The surface covered by this nanobody lay on a lipocalin-like domain-containing protein from Aspergillus, where short stretches of strand run into neighbouring loops. It offered exposed valine, leucine and proline side chains, mixed with serines, an aspartate and accessible backbone. The structures and binding effects described here came from computational prediction, so they are plausible estimates and none was measured.

Target sequence: MPSATGALSANFNNFTGKWNVEGYEAELHGNFSQSVENWQSDATLEYDNVQDLVGTFSVQSGPSYVGVLDISLTLTNQAGKQIKITGPLSSPISQRTPIAGQGSWSIRM

Starting nanobody: QVQLVETGGGLVQAGGSLRLSCAASGSTFKDIYDGWFRQAPGKEREFVATIKSSDGETYYADSVKGRFTISRDNGKNMVYLQMHSLKPEDTAIYYCAALRRHRSPSLNYNTYWGQGTQVTVSS

Backbone model:
């Protein structure tokens, strides 16, 4: 499964991420269903095809969490494709929080 | 799959010192972080210190900076918390924690916890 290393961070319930994916700058922006302590991660994006990194997505409740030491987000796009984001936190947060949310991709050359 | 066992807790007077040890066993693919957390009665578990396995970078809670030192002996799979200038407010159960990354097909991170060791600081 292809992967790209980049960054993901969150302030309150807003999250943003950036990766260089096969020469494209892939960004995402979105909101979690609840606020968490602020955090940052050198996060890895796992994907099947770069074309899956488009449009809107949901953060799948159940497998997705933030904390205490890492994050794991499972995104489901409009076509039902899963994209996974995992990484260590740059600094710990107090609690592991199961999470859900939504957002969208923005891709540039 | 990973077992963590803390030792070194006990009763100590304010101003004293104590060294906690955490022995890790079991199989993992890659060590990411090791750390210490603590929980005082009636309070939430709080972060104390972490050490990154790749480069030894450390991070501390503000309440323990300058007094506590985390270190790791990679050859023995041991993590230590050296505590100096102990205060009654440091009284808590101290937990060792380990972030590990396991085998593919996708990246999996898991945090493992020890059983905890009691530290009691008397005035």
């Amino acid at each position: 499964m292809p992967s790209a290393t980049g960054a993901l961070s969150a302030n309150f319930n807003n999250f943003t991420g950036k990766w260089n994916v096969e020469g494209y700058e892939a960004e995402l922006h979105g909101n979690f269903s609840q606020s968490v302590e602020n955090w940052q991660s050198d996060a890895t994006l796992e994907y099947d095809n770069v074309q899956d990194l488009v449009g809107t997505f949901s953060v799948q409740s159940g497998p997705s969490y933030v904390g205490v030491l890492d994050i794991s987000l499972t995104l489901t796009n409009q076509a039902g494709k899963q994209i996974k984001i995992t990484g260590p936190l740059s600094s710990p947060i107090s609690q592991r929080t199961p999470i859900a949310g939504q957002g969208s991709w923005s891709i540039r050359m | 799959q990973v077992q963590l066992v803390e030792t070194g807790g006990g009763l100590v007077q304010a101003g004293g010192s104590l060294r906690l040890s955490c022995a890790a066993s079991g199989s993992t693919f890659k060590d990411i972080y090791d750390g210490w957390f603590r929980q005082a009665p009636g309070k939430e578990r709080e972060f104390v210190a972490t050490i990154k396995s790749s480069d030894g970078e450390t991070y501390y809670a503000d309440s323990v900076k300058g007094r506590f030192t985390i270190s790791r002996d990679n050859g023995k799979n041991m993590v230590y918390l050296q505590m100096h200038s102990l205060k009654p407010e440091d009284t808590a159960i101290y937990y060792c924690a380990a972030l590990r990354r396991h085998r593919s097909p996708s990246l999996n991170y898991n945090t493992y916890w020890g059983q905890g060791t009691q530290v009691t600081v008397s005035s």

Residues are numbered sequentially along each chain, without an antibody numbering scheme. At the start, the binder's CDR1 and CDR3 loops met the target around Pro88, while CDR2 and the framework covered target Pro92 and Val68. Each variant was made from the working design, the best up to that point, and compared with it.

## Variant 1: S106R

S106R, in CDR3, was predicted to impair binding. Binder Ser106 had hydrogen-bonded to target Lys84, whereas arginine lay against target Met1 and formed a salt bridge with Glu46. The new charge pair apparently did not make up for the lost bond, perhaps because fixing a long, flexible side chain in place has a cost.

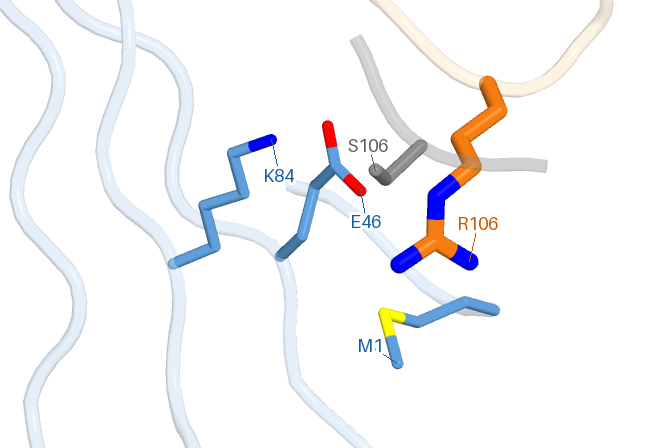
S106R is shown near target Met1, Glu46 and Lys84, with the old side chain gray, the new one orange and target residues blue. Each close-up shows one of several predicted models, with close polar atoms joined by dashes; the text follows the consensus of the predictions, so the two can differ.

## Variant 2: L99V

L99V gave a much poorer predicted binder. Leu99, in CDR3, had rested against target Leu69, Asp70 and Pro88, but with valine the nanobody could not be placed reliably. Valine is also hydrophobic, yet it is shorter and branches nearer the backbone, so it may have failed to span these residues.

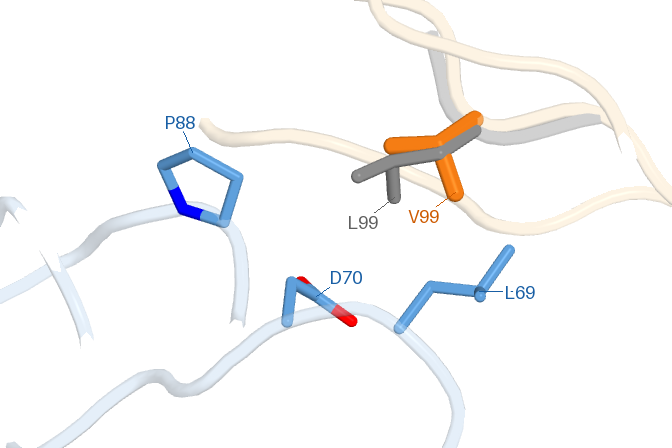
L99V is laid onto the earlier pose beside target Leu69, Asp70 and Pro88.

## Variant 3: P105R

P105R left predicted binding about the same and was not kept. Neither proline nor arginine at this CDR3 position touched the target consistently, which probably explains why so different a side chain was tolerated.

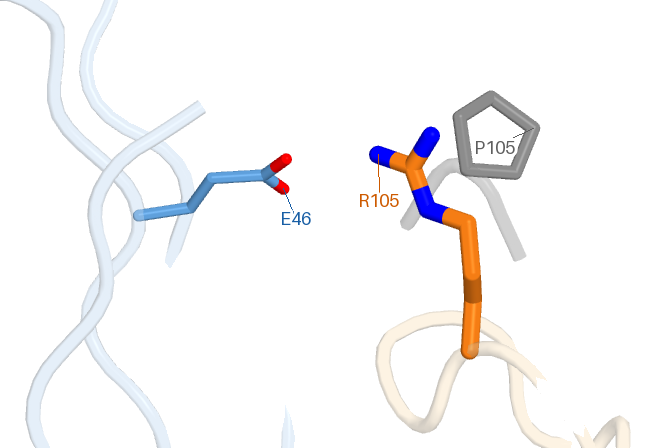
P105R is shown near target Glu46, with the old binder laid onto the new pose.

## Variant 4: L99W

L99W was predicted to be severely damaging. Leucine's fit against target Leu69, Asp70 and Pro88 gave way to an uncertain binding arrangement. Tryptophan offers more nonpolar surface, but its rigid double ring was probably too bulky here.

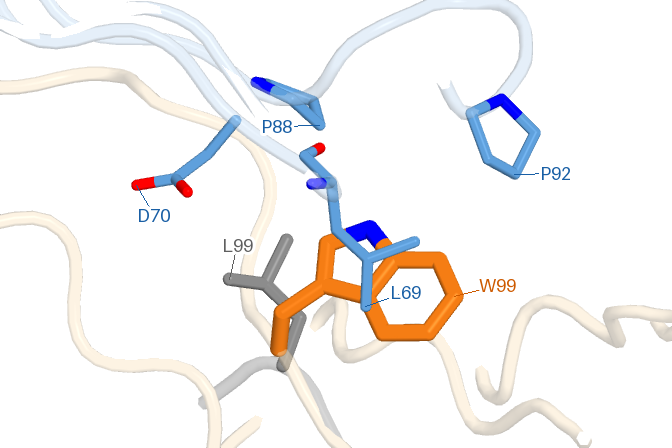
L99W is laid onto the earlier pose among target Leu69, Asp70, Pro88 and Pro92.

## Variant 5: Y33F

With Y33F, predicted binding fell sharply. Tyr33, in CDR1, had hydrogen-bonded to the backbone of target Leu89, and the variant had no dependable pose. Phenylalanine keeps the ring and lacks only the hydroxyl, suggesting that this polar group helped anchor the binder.

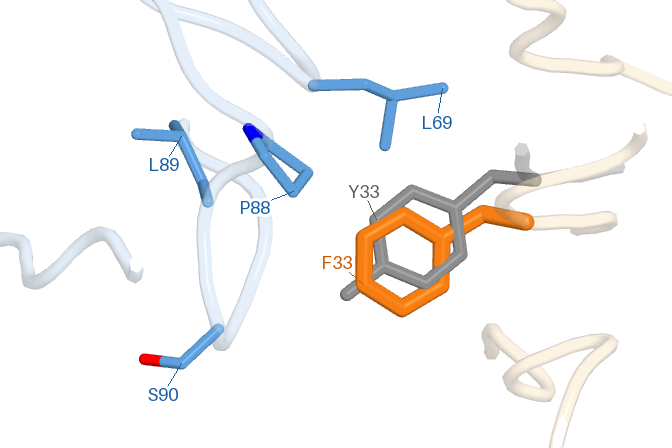
Y33F is shown beside target Leu69, Pro88, Leu89 and Ser90.

## Variant 6: L99Y

L99Y was predicted to impair binding greatly. Once tyrosine replaced the leucine touching target Leu69, Asp70 and Pro88, no clear complex emerged. Since a smaller side chain and both aromatic ones had fared badly, the site seemed to select for leucine's particular size and shape.

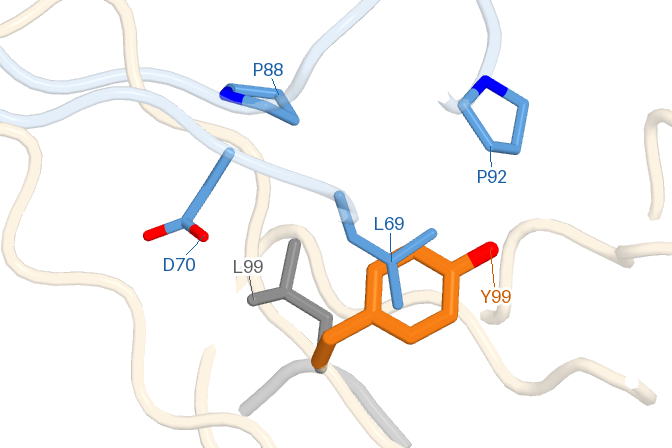
L99Y is laid onto the earlier pose among target Leu69, Asp70, Pro88 and Pro92.

## Variant 7: T111L

T111L was predicted to improve binding greatly, and this variant became the working design. Both threonine and leucine at this CDR3 position only grazed target Leu69 and Asp70, so direct contacts did not explain the gain.

The pose shifted, however. Binder Tyr33 gained a hydrogen bond to the backbone of target Ser90 and packing against Pro92, while framework Phe47 moved from target Pro92 to Val68. Binder Tyr59 lost its packing on target Ser91, as did binder Leu107 on target Thr44. The swap may have acted indirectly, by reseating the nanobody.

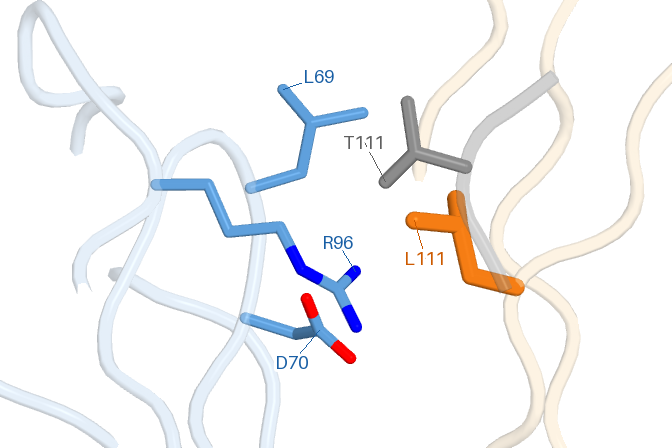
T111L is shown near target Leu69, Asp70 and Arg96.

## Variant 8: K52I/Y59N

The CDR2 pair K52I/Y59N made a far poorer predicted binder. Binder Lys52 had hydrogen-bonded to the backbone of target Ser90; isoleucine, whose side chain cannot do so, leaned on Pro92. Binder Tyr59 had covered that proline, but asparagine made no lasting contact.

The pose moved, creating a salt bridge between binder Glu44 and target Arg96, but separating binder Ile32 from target Pro88 and breaking the bond from Tyr33 to Ser90. Either swap, or both, could have been responsible.

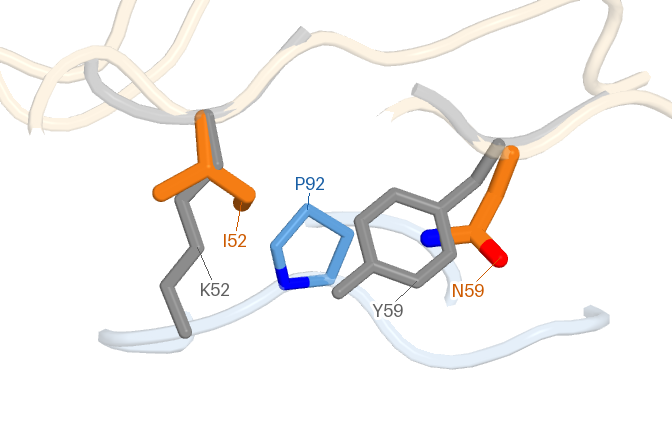
K52I/Y59N is shown near target Pro92, with the old binder laid onto the new pose.

## Variant 9: Y59L

Y59L was predicted to be very damaging. Leucine still touched target Pro92 and also reached Ser91. Some contacts formed elsewhere, but binder Tyr33, Phe47 and Thr50 lost their packing on target Pro92, Val68 and Leu69, respectively. Aromatic rings stack well on proline, and Tyr59 may have held its neighbours in position that way.

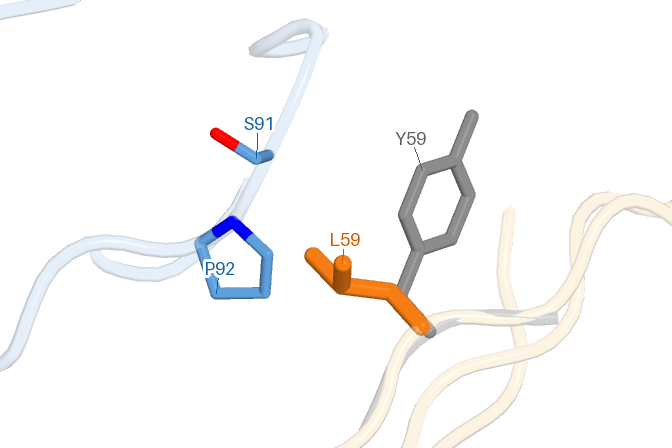
Y59L is shown beside target Ser91 and Pro92, with the old binder laid onto the new pose.

## Variant 10: Y33F

Y33F, now made alongside Leu111, again impaired predicted binding severely. In the working design, Tyr33 lay against target Leu69 and Pro92 and hydrogen-bonded to the backbone of Leu89 and Ser90. Phenylalanine left the placement unresolved, strengthening the inference that the ring alone was insufficient.

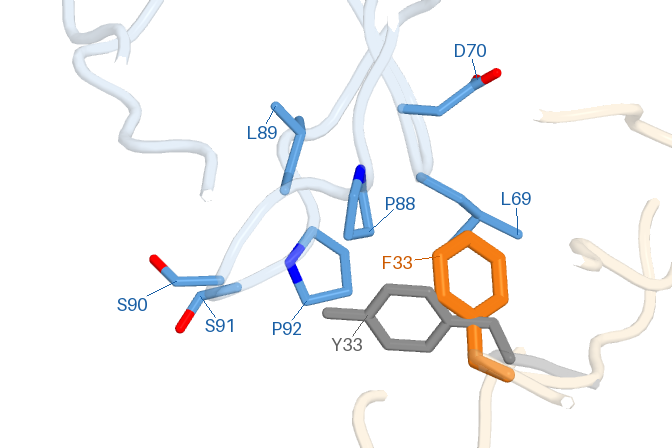
Y33F is laid onto the earlier pose beside target Leu69, Asp70 and Pro88 through Pro92.

## Variant 11: Y33F/L99A

Y33F/L99A was a much poorer predicted binder too. It removed the hydroxyl directed at the target's Leu89 and Ser90 backbone, along with most of the side chain covering Leu69, Asp70 and Pro88. No trustworthy pose remained. Because Y33F alone had done the same, alanine's effect could not be separated.

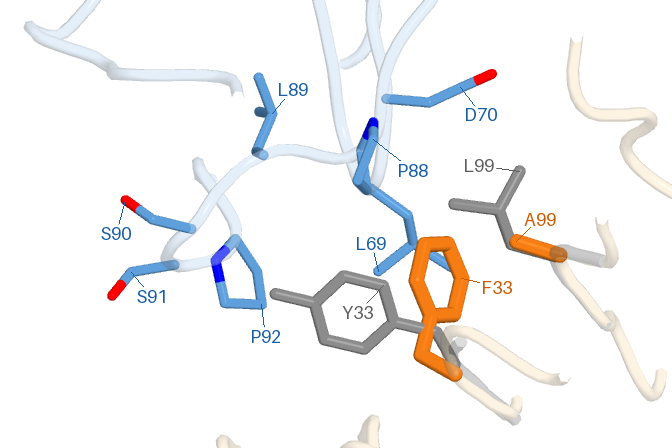
Y33F/L99A is laid onto the earlier pose beside target Leu69, Asp70 and Pro88 through Pro92.

## Variant 12: K52Q

A large loss of predicted binding followed K52Q. Lysine had bonded to the backbone of target Ser90, whereas the glutamine variant found no convincing position on the target. Glutamine can donate hydrogen bonds but is shorter and neutral, so lysine's reach or charge probably mattered, which would also fit the earlier isoleucine result.

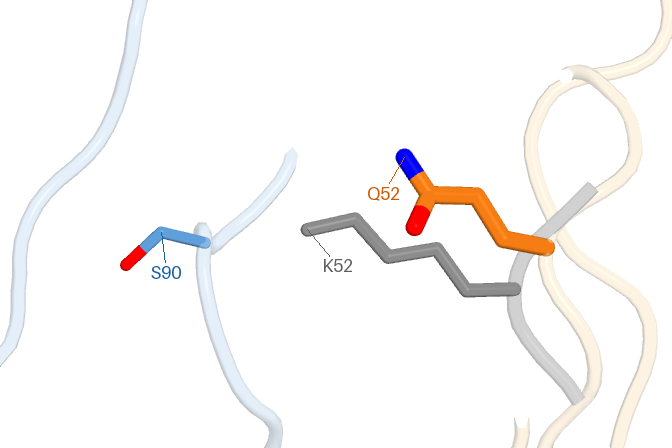
K52Q is shown beside target Ser90.

## Variant 13: I32S

I32S, in CDR1, was predicted to impair binding heavily. Isoleucine had pressed against target Pro88, and with serine the modelled complex became unreliable. A small polar side chain presumably could not cover the proline's nonpolar ring.

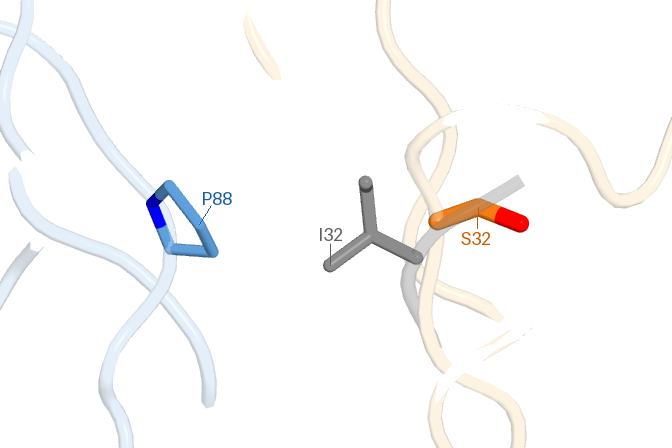
I32S is shown beside target Pro88.

## Variant 14: L107G

L107G was predicted to be advantageous and was carried into the working design. Leu107, in CDR3, had hydrogen-bonded through its backbone to target Thr44, while glycine made no persistent contact.

Elsewhere, binder Tyr109 gained packing and a hydrogen bond with target Asp70, which binder Leu99 stopped touching, and binder Tyr59 returned to target Ser91. Glycine's backbone freedom may have let the loop settle more comfortably.

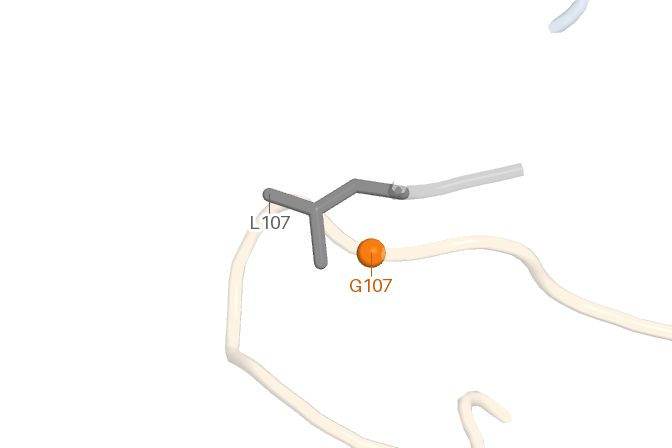
L107G is shown with no target residue close enough to be drawn.

## Variant 15: T58L/Y109L

T58L/Y109L was predicted to be tolerated, with no clear change, and was not adopted. Position 58, in CDR2, had no regular target contact with either residue. Binder Tyr109 had packed along target Asp70, Thr86, Gly87 and Pro88, hydrogen-bonding to Asp70 and the backbone of Ile71 and Gly87.

Leucine kept only the packing on Gly87 and Pro88. Meanwhile, binder Leu99 gained contact with target Leu69 and Asp70, and binder Thr50 left target Pro92. Tyrosine's hydrogen bonds thus appeared dispensable in this combination.

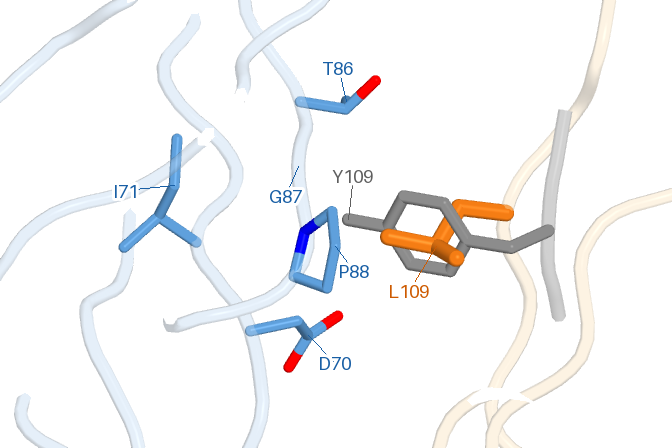
Y109L is shown near target Asp70, Ile71, Thr86, Gly87 and Pro88.

## Variant 16: Y109G

Y109G made the design a far poorer predicted binder. Glycine could supply neither tyrosine's hydrogen bonds nor its packing, and the pose became doubtful. Comparison with leucine suggested that covering target Gly87 and Pro88 was the important job, although added loop flexibility might also have hurt.

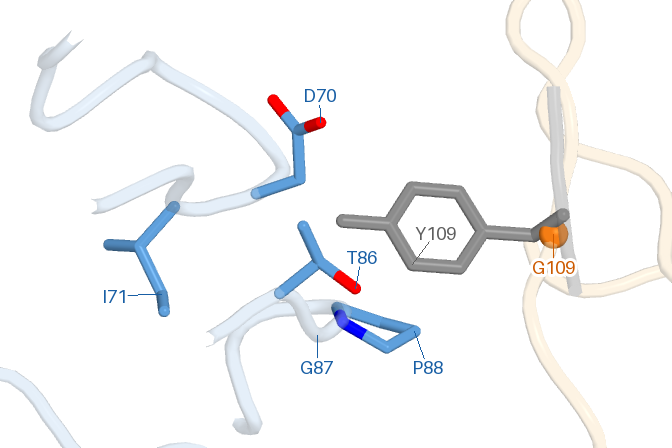
Y109G is laid onto the earlier pose near target Asp70, Ile71, Thr86, Gly87 and Pro88.

## Variant 17: R103I/Y109L

R103I/Y109L was predicted to improve binding, and both swaps joined the working design. Neither arginine nor isoleucine at CDR3 position 103 engaged the target steadily. Leu109 again gave up tyrosine's hydrogen bonds while covering target Gly87 and Pro88, and binder Leu99 gained packing on target Leu69 and Asp70.

These contacts resembled those of T58L/Y109L, so they did not readily explain the better outcome. Neither swap was tried alone, and the credit belonged to the pair.

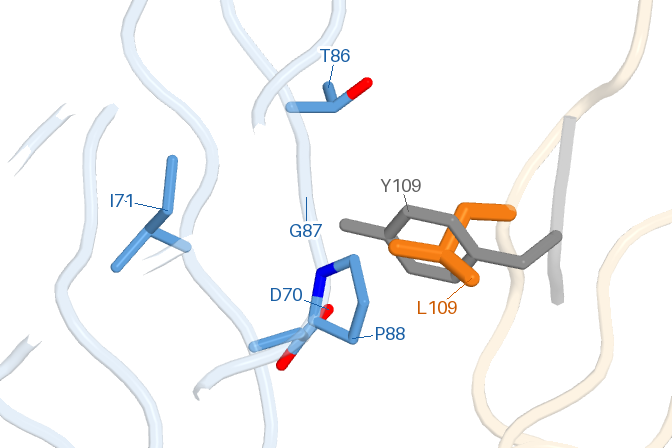
Y109L is shown near target Asp70, Ile71, Thr86, Gly87 and Pro88.

## Variant 18: L99K/L111G

L99K/L111G was predicted to be strongly damaging. A charged lysine replaced the leucine against target Leu69, Asp70 and Pro88, while glycine removed a side chain that only brushed Leu69. The binder lost any well-defined placement, despite the chance for lysine to pair with Asp70. This fitted the sensitivity of position 99, but either swap could have contributed.

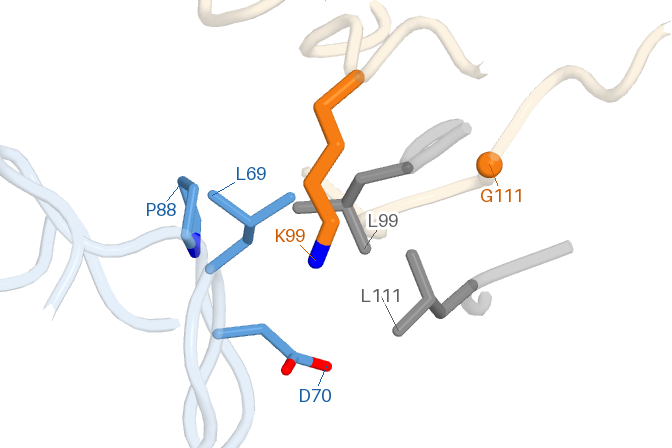
L99K/L111G is shown near target Leu69, Asp70 and Pro88.

## What the predictions favored

The best design was variant 17, carrying R103I/L107G/Y109L/T111L. It was a far better predicted binder than the starting nanobody, with a confidently modelled interface.

Final sequence: QVQLVETGGGLVQAGGSLRLSCAASGSTFKDIYDGWFRQAPGKEREFVATIKSSDGETYYADSVKGRFTISRDNGKNMVYLQMHSLKPEDTAIYYCAALRRHISPSGNLNLYWGQGTQVTVSS

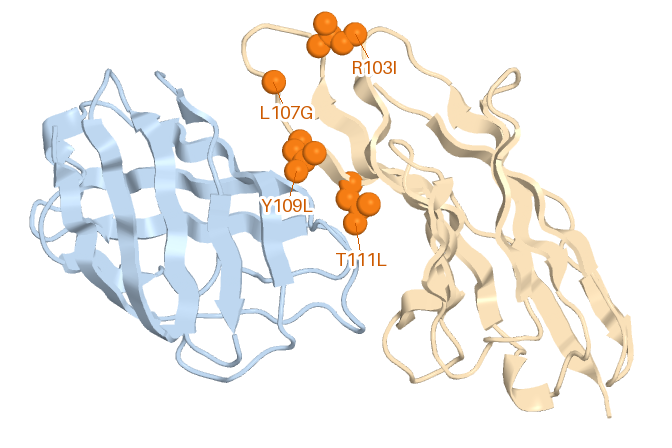
The whole final complex is shown with the target pale blue, the binder pale orange and side chains that differ from the start as orange spheres.

The predictions favored close nonpolar cover around target Pro88: isoleucine at binder position 32, leucine at 99, and a substantial side chain, leucine or tyrosine, at 109. Along the adjoining target loop, they favored Tyr33 bonding to the Leu89 and Ser90 backbone, Lys52 bonding to the Ser90 backbone, and an aromatic Tyr59 over Ser91 and Pro92. Binder Phe37 and Phe47 covered target Val68, and Thr50 touched Leu69 and Pro92, though these positions were never varied.

At the margins of the interface, leucine at 111 and glycine at 107 were preferred, probably for their influence on how the binder sat. The changes to avoid were removing the Tyr33 hydroxyl, replacing Lys52 or Tyr59, shrinking positions 32 or 109 to very small residues, and making position 99 smaller or aromatic. Variants that gained salt bridges at the edge still fared worse, so the predictions favored preserving the fit and backbone hydrogen bonds along target Pro88 to Pro92.